Antibody Fv substitutions against a Methanothermobacter MPN domain-containing protein

Target, an MPN domain-containing protein from Methanothermobacter: MYPMGLVEKIFALAGFKPVRRVVVDSEVMDEVLEIARRSHPHEFAALLEGRQEGEVLHVTGLIFLPSETSDEGAVMDVLMLPPFTGAVGSVHSHPGPVNLPSAADLHFFSKNGLFHLIIAHPYTMETVAAYTRNGDPVDFEVVP

Starting Fv, with heavy chain (HC) and light chain (LC) each numbered sequentially: VH: QITLKESGPTLVKPTQTLTLTCTVSGFSVTYKAVHWIRQPPGKALEWLGVIIQGGIAKYNAAFMSRLTITKDNSKNQVVLTMNNMDPVDTATYYCARDESNTGIFAYWGQGTLVTVSS VL: DIQMTQSPSSLSASVGDRVTITCKASQDIDDNLAWYQQKPGKAPKLLIYDASTRQTGVPDRFSGSGYGTDFTFTISSLQPEDIATYFCQQGYETPYTFGQGTKLEIK

Predicted starting complex, target first:
Amino acid sequence: MYPMGLVEKIFALAGFKPVRRVVVDSEVMDEVLEIARRSHPHEFAALLEGRQEGEVLHVTGLIFLPSETSDEGAVMDVLMLPPFTGAVGSVHSHPGPVNLPSAADLHFFSKNGLFHLIIAHPYTMETVAAYTRNGDPVDFEVVP
Amino acid sequence: QITLKESGPTLVKPTQTLTLTCTVSGFSVTYKAVHWIRQPPGKALEWLGVIIQGGIAKYNAAFMSRLTITKDNSKNQVVLTMNNMDPVDTATYYCARDESNTGIFAYWGQGTLVTVSS
Amino acid sequence: DIQMTQSPSSLSASVGDRVTITCKASQDIDDNLAWYQQKPGKAPKLLIYDASTRQTGVPDRFSGSGYGTDFTFTISSLQPEDIATYFCQQGYETPYTFGQGTKLEIK
Repeated sequence: MYPMGLVEKIFALAGFKPVRRVVVDSEVMDEVLEIARRSHPHEFAALLEGRQEGEVLHVTGLIFLPSETSDEGAVMDVLMLPPFTGAVGSVHSHPGPVNLPSAADLHFFSKNGLFHLIIAHPYTMETVAAYTRNGDPVDFEVVP
Repeated sequence: QITLKESGPTLVKPTQTLTLTCTVSGFSVTYKAVHWIRQPPGKALEWLGVIIQGGIAKYNAAFMSRLTITKDNSKNQVVLTMNNMDPVDTATYYCARDESNTGIFAYWGQGTLVTVSS
Repeated sequence: DIQMTQSPSSLSASVGDRVTITCKASQDIDDNLAWYQQKPGKAPKLLIYDASTRQTGVPDRFSGSGYGTDFTFTISSLQPEDIATYFCQQGYETPYTFGQGTKLEIK
């Protein structure tokens, strides 16, 4: 098994570029906010569908899994990440006002894609936060 | 048209807390990040930090123990708070906008000179 | 942190001269380099981004080149209004860092 640094260096030599921008379709953003509101106070979770073109990651859809309506606080633990070619990250909601990742969220992010959204109550754009695979906060754009 | 404007005190005594406000127009701080960058007289620019979507702030480690960046989405304002000011913190303070975490600053405020002295 | 070393620190040239300023990064930053012009009492103005792309409205006499660690900024024919301090800046990772600047004066 190659070290993470070596694998990244091999991909860079093959012309694979790291993501510098993330763009989310407004339709996706509107849908996740609405689902989070309807699910309140239960946590909602889904995978993000998208593709990378050059240095831009474009989030174009959602992938729903059977377990998104699980027990209290366990939604992320029941997400199974099958080998989807279009899955680029995740989204989940917090029933409280805090949009920071838990330790469990950080563990999940590290294994499940490049781009992760947390949507905190009251589920508006003001309370949407985004994170990289490593849990670092990141900016993004919403486009029509 | 996109504008940013810094406001706040121009003179602060050592140990006091500096509070600066960046008021923006032509975009919403709900959706776009705003950075704080300072320039001591005759010296290089220093990036202080950024506030992004969701009210999440990131700081330069050199300043993070005494630096807080917050925002008020309804007023379209970003606020810098820096504790325990020292004469070496005398600088022109700018707010600026980059494009989606690119680190390229096409939009700057006019800057405000803050002097820290007794 | 990525250190940006700029050279020279000051430069005196005549109108019409070709001016060259260099910037060296302490690590590989690909093409994530910007050049700014700053006049006394004013905010920096973005001239070049991604090492070689001119910002909209910037005259053709300003150009940039480089990749990795070594970058060059050029004014092909110096004009009187180009008197300013010029800075490079890396946009590869936070904290974003700036060169010390090159003060450009007319002989």

All structures were computed and all effects came from comparing predicted interfaces, so nothing was measured.

Mutant 1. HC T102V with LC N32S gave a large predicted loss. In the starting Fv, HC T102 lay against target R21 and LC N32 hydrogen-bonded to target R20. Disturbing these arginine contacts may have been costly, but the mutant could not be placed reliably on the target. The starting Fv remained the parent sequence.

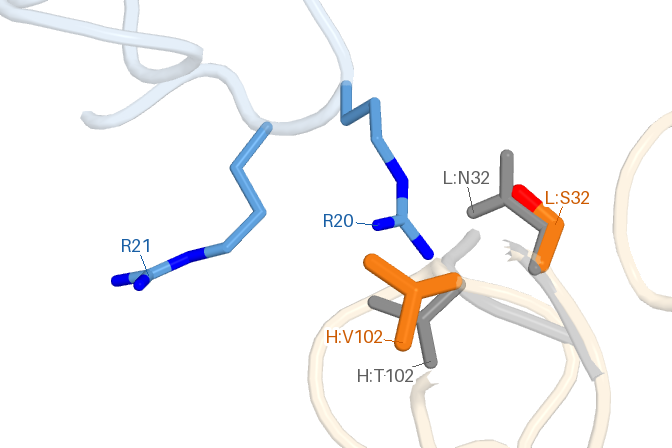
HC T102V and LC N32S overlaid on the parent pose by target R20 and R21, with old side chains gray, new ones orange and target residues blue. Dashes in these pictures mark polar contacts in a single prediction; a bond that most other predictions lack is treated as absent in the text.

Mutant 2. With HC I56M, HC S100K and LC N32Y, predicted binding was much weaker. In the parent sequence, HC I56 touched target A129 and P137, while HC S100 and LC N32 hydrogen-bonded to target E141 and R20, respectively. Lysine might seem a good partner for that glutamate, but no dependable complex emerged to show such a pairing. The set was dropped.

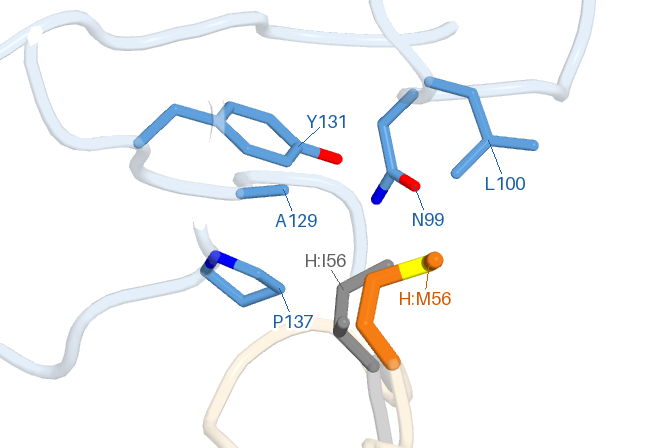
HC I56M among target N99, L100, A129, Y131 and P137.

Mutant 3. HC S100G alone was expected to reduce affinity and was not kept. Serine had packed against target E141 and hydrogen-bonded to it, whereas glycine only grazed target R20, R21 and D139. The missing side-chain contact, or a more flexible CDR-H3, probably explained the loss.

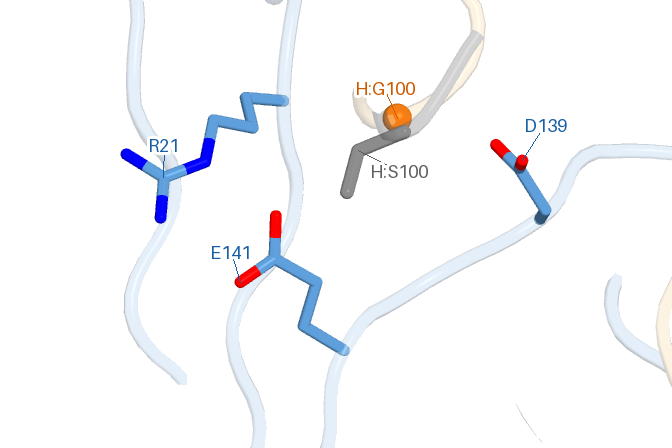
HC S100G near target R21, D139 and E141.

Mutant 4. HC K32R and HC I52F together produced a large predicted gain and entered the parent sequence. In CDR-H1, lysine had scarcely reached target E141, but arginine formed a salt bridge with target D139. In CDR-H2, phenylalanine covered target P137, V138 and D139, as isoleucine had. Target D139 also gained hydrogen bonds from HC Q53 and the HC A33 backbone, while HC K58 lost its bond to the target P137 backbone. The richer network around the aspartate plausibly helped, although neither substitution was tested alone.

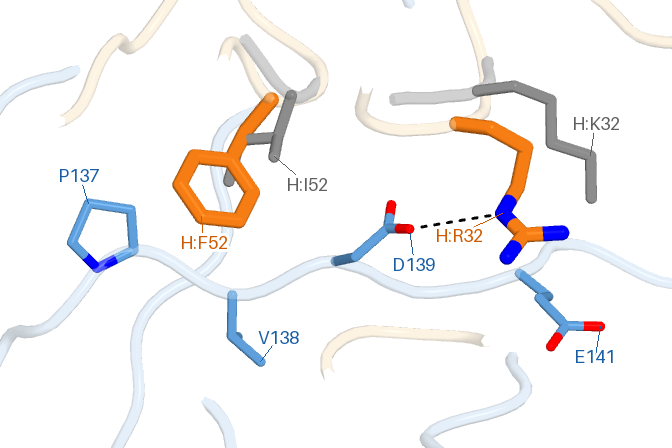
HC I52F and HC K32R with target P137, V138, D139 and E141.

Mutant 5. Combining HC Y31P with HC R32E made predicted binding far weaker, and both were discarded. HC Y31 had rested on target M125, and HC R32 had paired with target D139. The new contacts were uncertain, but glutamate could repel that aspartate, and proline would remove an aromatic surface while constraining CDR-H1.

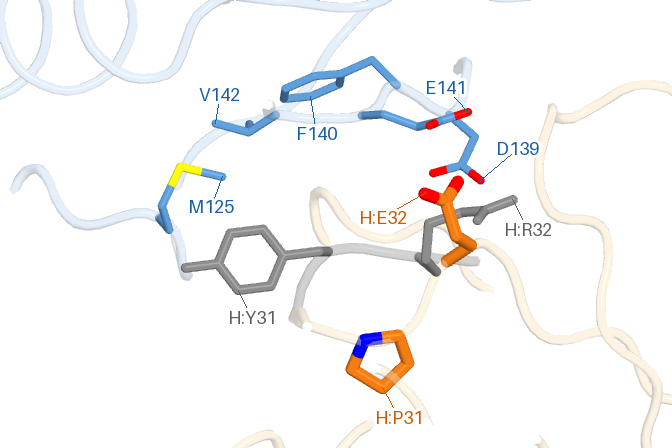
HC Y31P and HC R32E overlaid on the parent pose near target M125, D139 and E141.

Mutant 6. HC Q53I, HC I56V and HC N101Y caused a large predicted loss and were not retained. HC Q53 had hydrogen-bonded to target D139 and the target F140 backbone, which an isoleucine side chain cannot do. HC I56 had touched target P137, and HC N101 target V138. With no trustworthy model of the complex, lost hydrogen bonds and crowding by tyrosine were only possible causes.

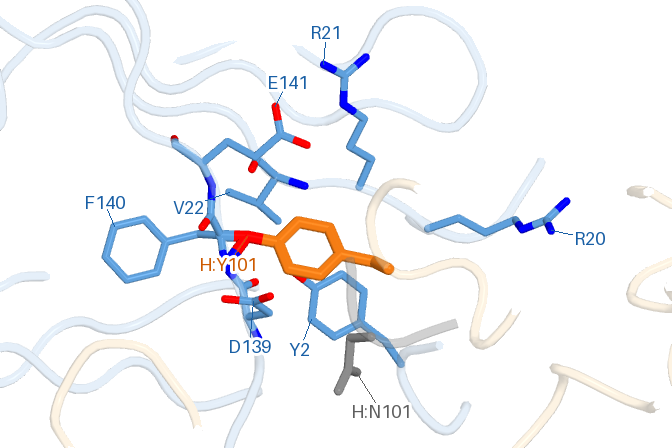
HC N101Y near target Y2, R20, R21, V22 and D139.

Mutant 7. LC N32F was expected to enhance affinity and was carried forward. This CDR-L1 position traded a hydrogen bond to target R20 for packing against target M1 and R20, and HC Y31 gained contact with target V142. The ring probably suited the methionine and the long arginine side chain better than the small amide had.

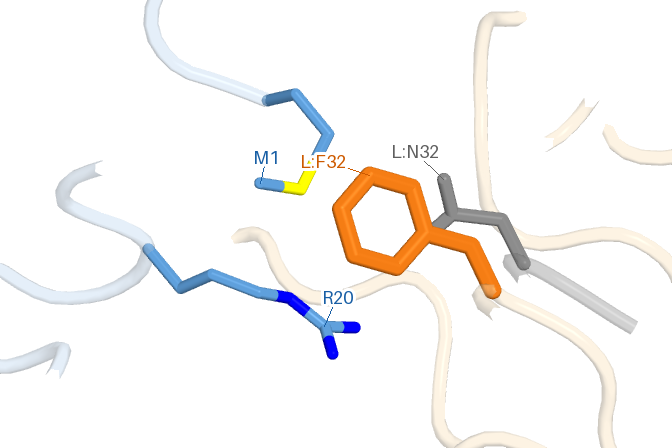
LC N32F beside target M1 and R20.

Mutant 8. For HC R32T, HC S100R and HC T102D, predicted binding was much weaker, so the parent sequence stood. Threonine could not preserve the salt bridge from HC R32 to target D139. HC S100 had lain against target R21 and E141, and HC T102 against target R20 and R21. Arginine may have been too bulky or been repelled there, but the binding geometry was unresolved.

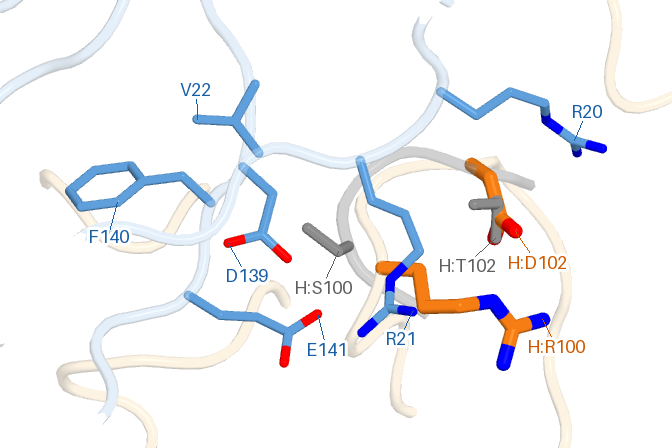
HC S100R and HC T102D overlaid on the parent pose near target R20, R21 and E141.

Mutant 9. HC S100G, repeated in the updated parent sequence, gave a large predicted loss and was again rejected. Here serine had packed against target R21 and E141, and without it the Fv found no reliable placement. This suggested that its value went beyond the original hydrogen bond, perhaps to packing or loop shape.

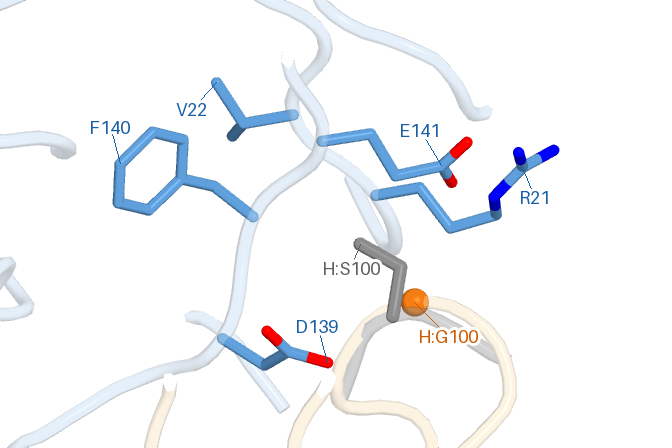
HC S100G overlaid on the parent pose near target R21, V22, D139 and E141.

Mutant 10. HC G54P, HC N101G and LC F32S were expected to reduce affinity sharply and were set aside. The HC G54 backbone had hydrogen-bonded to target N99 and the target V128 backbone, an arrangement that proline, rigid and lacking an amide hydrogen, could disrupt. HC N101 had packed against target V138 and D139, and LC F32 against target M1 and R20. The modelled complex was too uncertain to show which contacts survived.

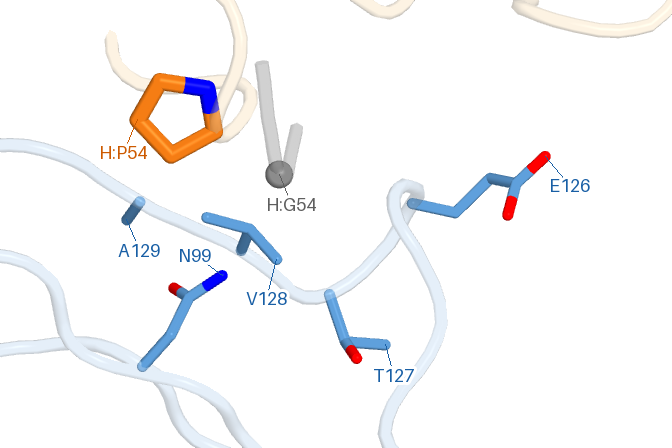
HC G54P beside target N99 and E126 through A129.

Mutant 11. HC F52L alone made predicted binding far weaker, so phenylalanine stayed. Its ring had spanned target P137, V138 and D139, while the leucine mutant had no well-defined binding mode. This stretch appeared to favor a broad, flat side chain over a branched aliphatic one.

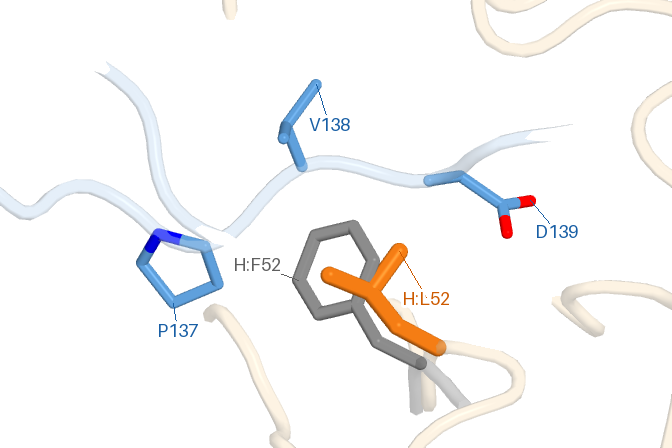
HC F52L against target P137, V138 and D139.

Mutant 12. LC G91E left predicted binding essentially unchanged and was not adopted. The CDR-L3 glycine had only brushed target M1, whereas glutamate formed a salt bridge with target R20. HC I56 gained contact with target L100, and HC Y31 lost contact with target V142. The cost of desolvating the new charge may have cancelled its benefit.

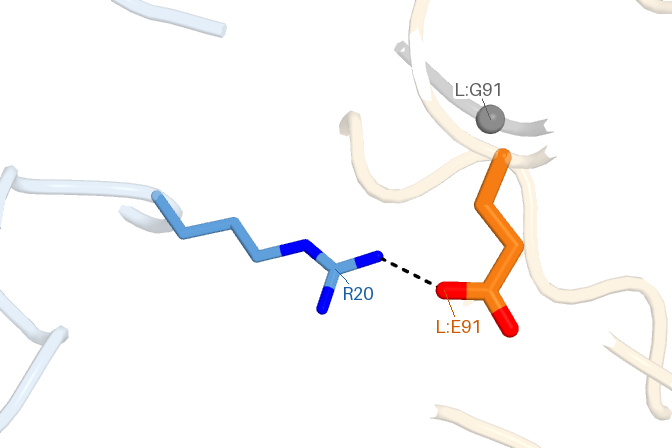
LC G91E beside target R20.

Mutant 13. HC G54R brought a large predicted loss and was discarded. Glycine had held its backbone within hydrogen-bonding distance of target N99 and V128. No credible complex was obtained with arginine, but so close an approach probably left little room for a side chain.

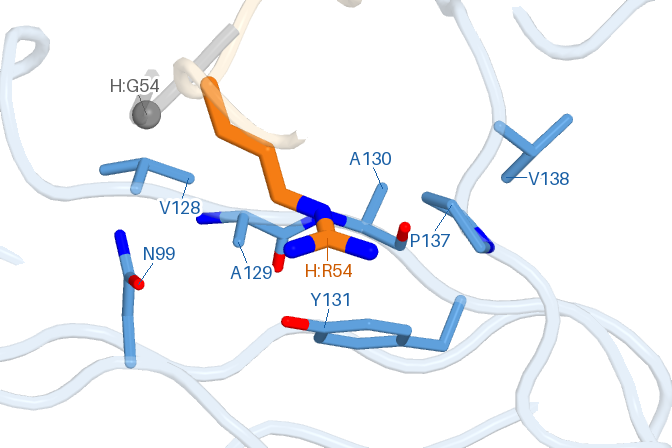
HC G54R overlaid on the parent pose near target N99, V128, A129 and Y131.

Mutant 14. With HC I56V, HC D98G and HC N101T, predicted binding was stronger, and all three joined the parent sequence. Valine kept the contact with target P137 and added target L100. Glycine removed a negative charge that had sat near target D139. Where asparagine had touched target V138 and D139, threonine packed against target Y2, R20, R21, V22 and V138. Its backbone hydrogen-bonded to the backbone of target M1 and R20, and its hydroxyl to that of target V19 and R20. HC S100 gained a bond to the target V22 backbone, although HC E99 approached the like-charged target E141 and LC F32 left target M1 and R20. Relieved repulsion and a better-anchored CDR-H3 were both plausible contributors, but their shares could not be separated.

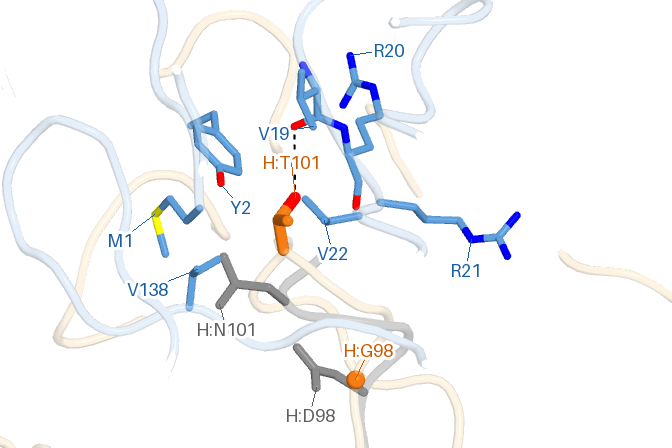
HC N101T and HC D98G with target M1, Y2, V19 through V22 and V138.

Mutant 15. HC G54S plus LC F32Y was expected to reduce affinity greatly, and neither was kept. Serine touched target A129 but lost glycine's backbone bonds to target N99 and V128. Neighboring HC Q53 exchanged its bonds to target D139 and F140 for one to the target V128 backbone. Tyrosine retained phenylalanine's contact with target P18 and added target M1 and R20, so the disturbed CDR-H2 seemed the likelier cause, though it was not isolated.

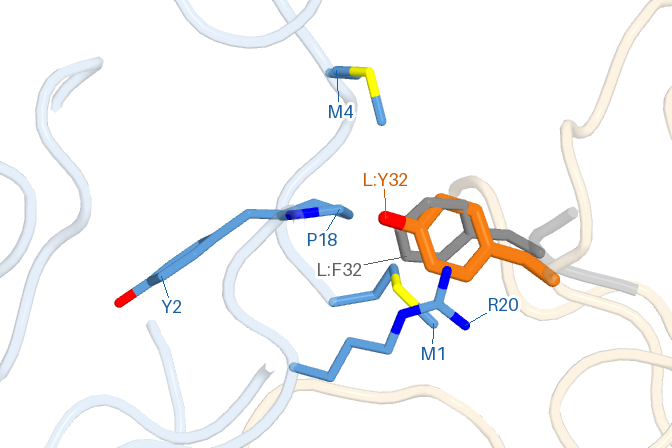
LC F32Y among target M1, Y2, M4, P18 and R20.

Mutant 16. HC F52Y, HC G54P and HC T101G led to a large predicted loss, leaving the parent sequence unchanged. They added a hydroxyl to the ring covering target P137 through D139, put proline where the backbone had bonded to target N99 and V128, and removed the side chain bonded to target V19 and R20. Any of these could have hurt, and the mutant's position on the target was uncertain.

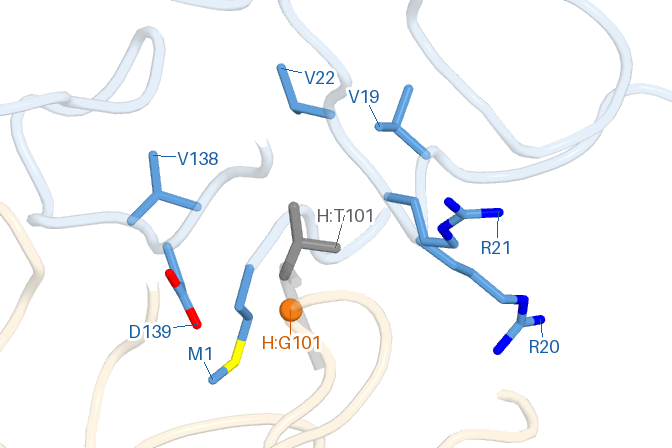
HC T101G overlaid on the parent pose near target M1, V19 through V22 and V138.

The best design overall was mutant 14, with far stronger predicted binding than the starting Fv. It carried HC K32R, HC I52F, HC I56V, HC D98G, HC N101T and LC N32F.

Final sequence: VH: QITLKESGPTLVKPTQTLTLTCTVSGFSVTYRAVHWIRQPPGKALEWLGVIFQGGVAKYNAAFMSRLTITKDNSKNQVVLTMNNMDPVDTATYYCARGESTTGIFAYWGQGTLVTVSS VL: DIQMTQSPSSLSASVGDRVTITCKASQDIDDFLAWYQQKPGKAPKLLIYDASTRQTGVPDRFSGSGYGTDFTFTISSLQPEDIATYFCQQGYETPYTFGQGTKLEIK

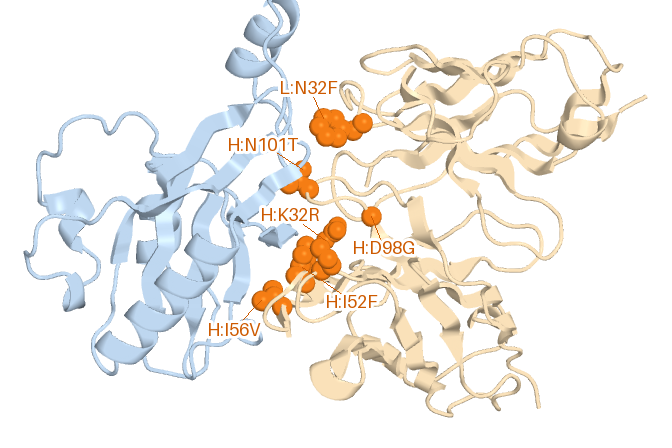
The whole final complex, with the target pale blue, the Fv pale orange and substituted side chains as orange spheres.

The predictions favored an interface centered on target D139, with arginine at HC 32 for a salt bridge, glutamine at HC 53 for hydrogen bonds and phenylalanine at HC 52 over target P137 through D139. They also favored glycine at HC 54 for a close backbone approach, and small hydroxyl side chains at HC 100 and HC 101 along target V19 through V22. Valine or isoleucine fitted at HC 56, and phenylalanine was preferred to asparagine at LC 32. In the final model, LC D28 and LC D30 paired with target K9, and LC D31 and LC D50 with target R20, though these aspartates were never varied. The predictions argued against a side chain at HC 54, leucine at HC 52, glycine at HC 100 and, less directly, negative charge near target D139.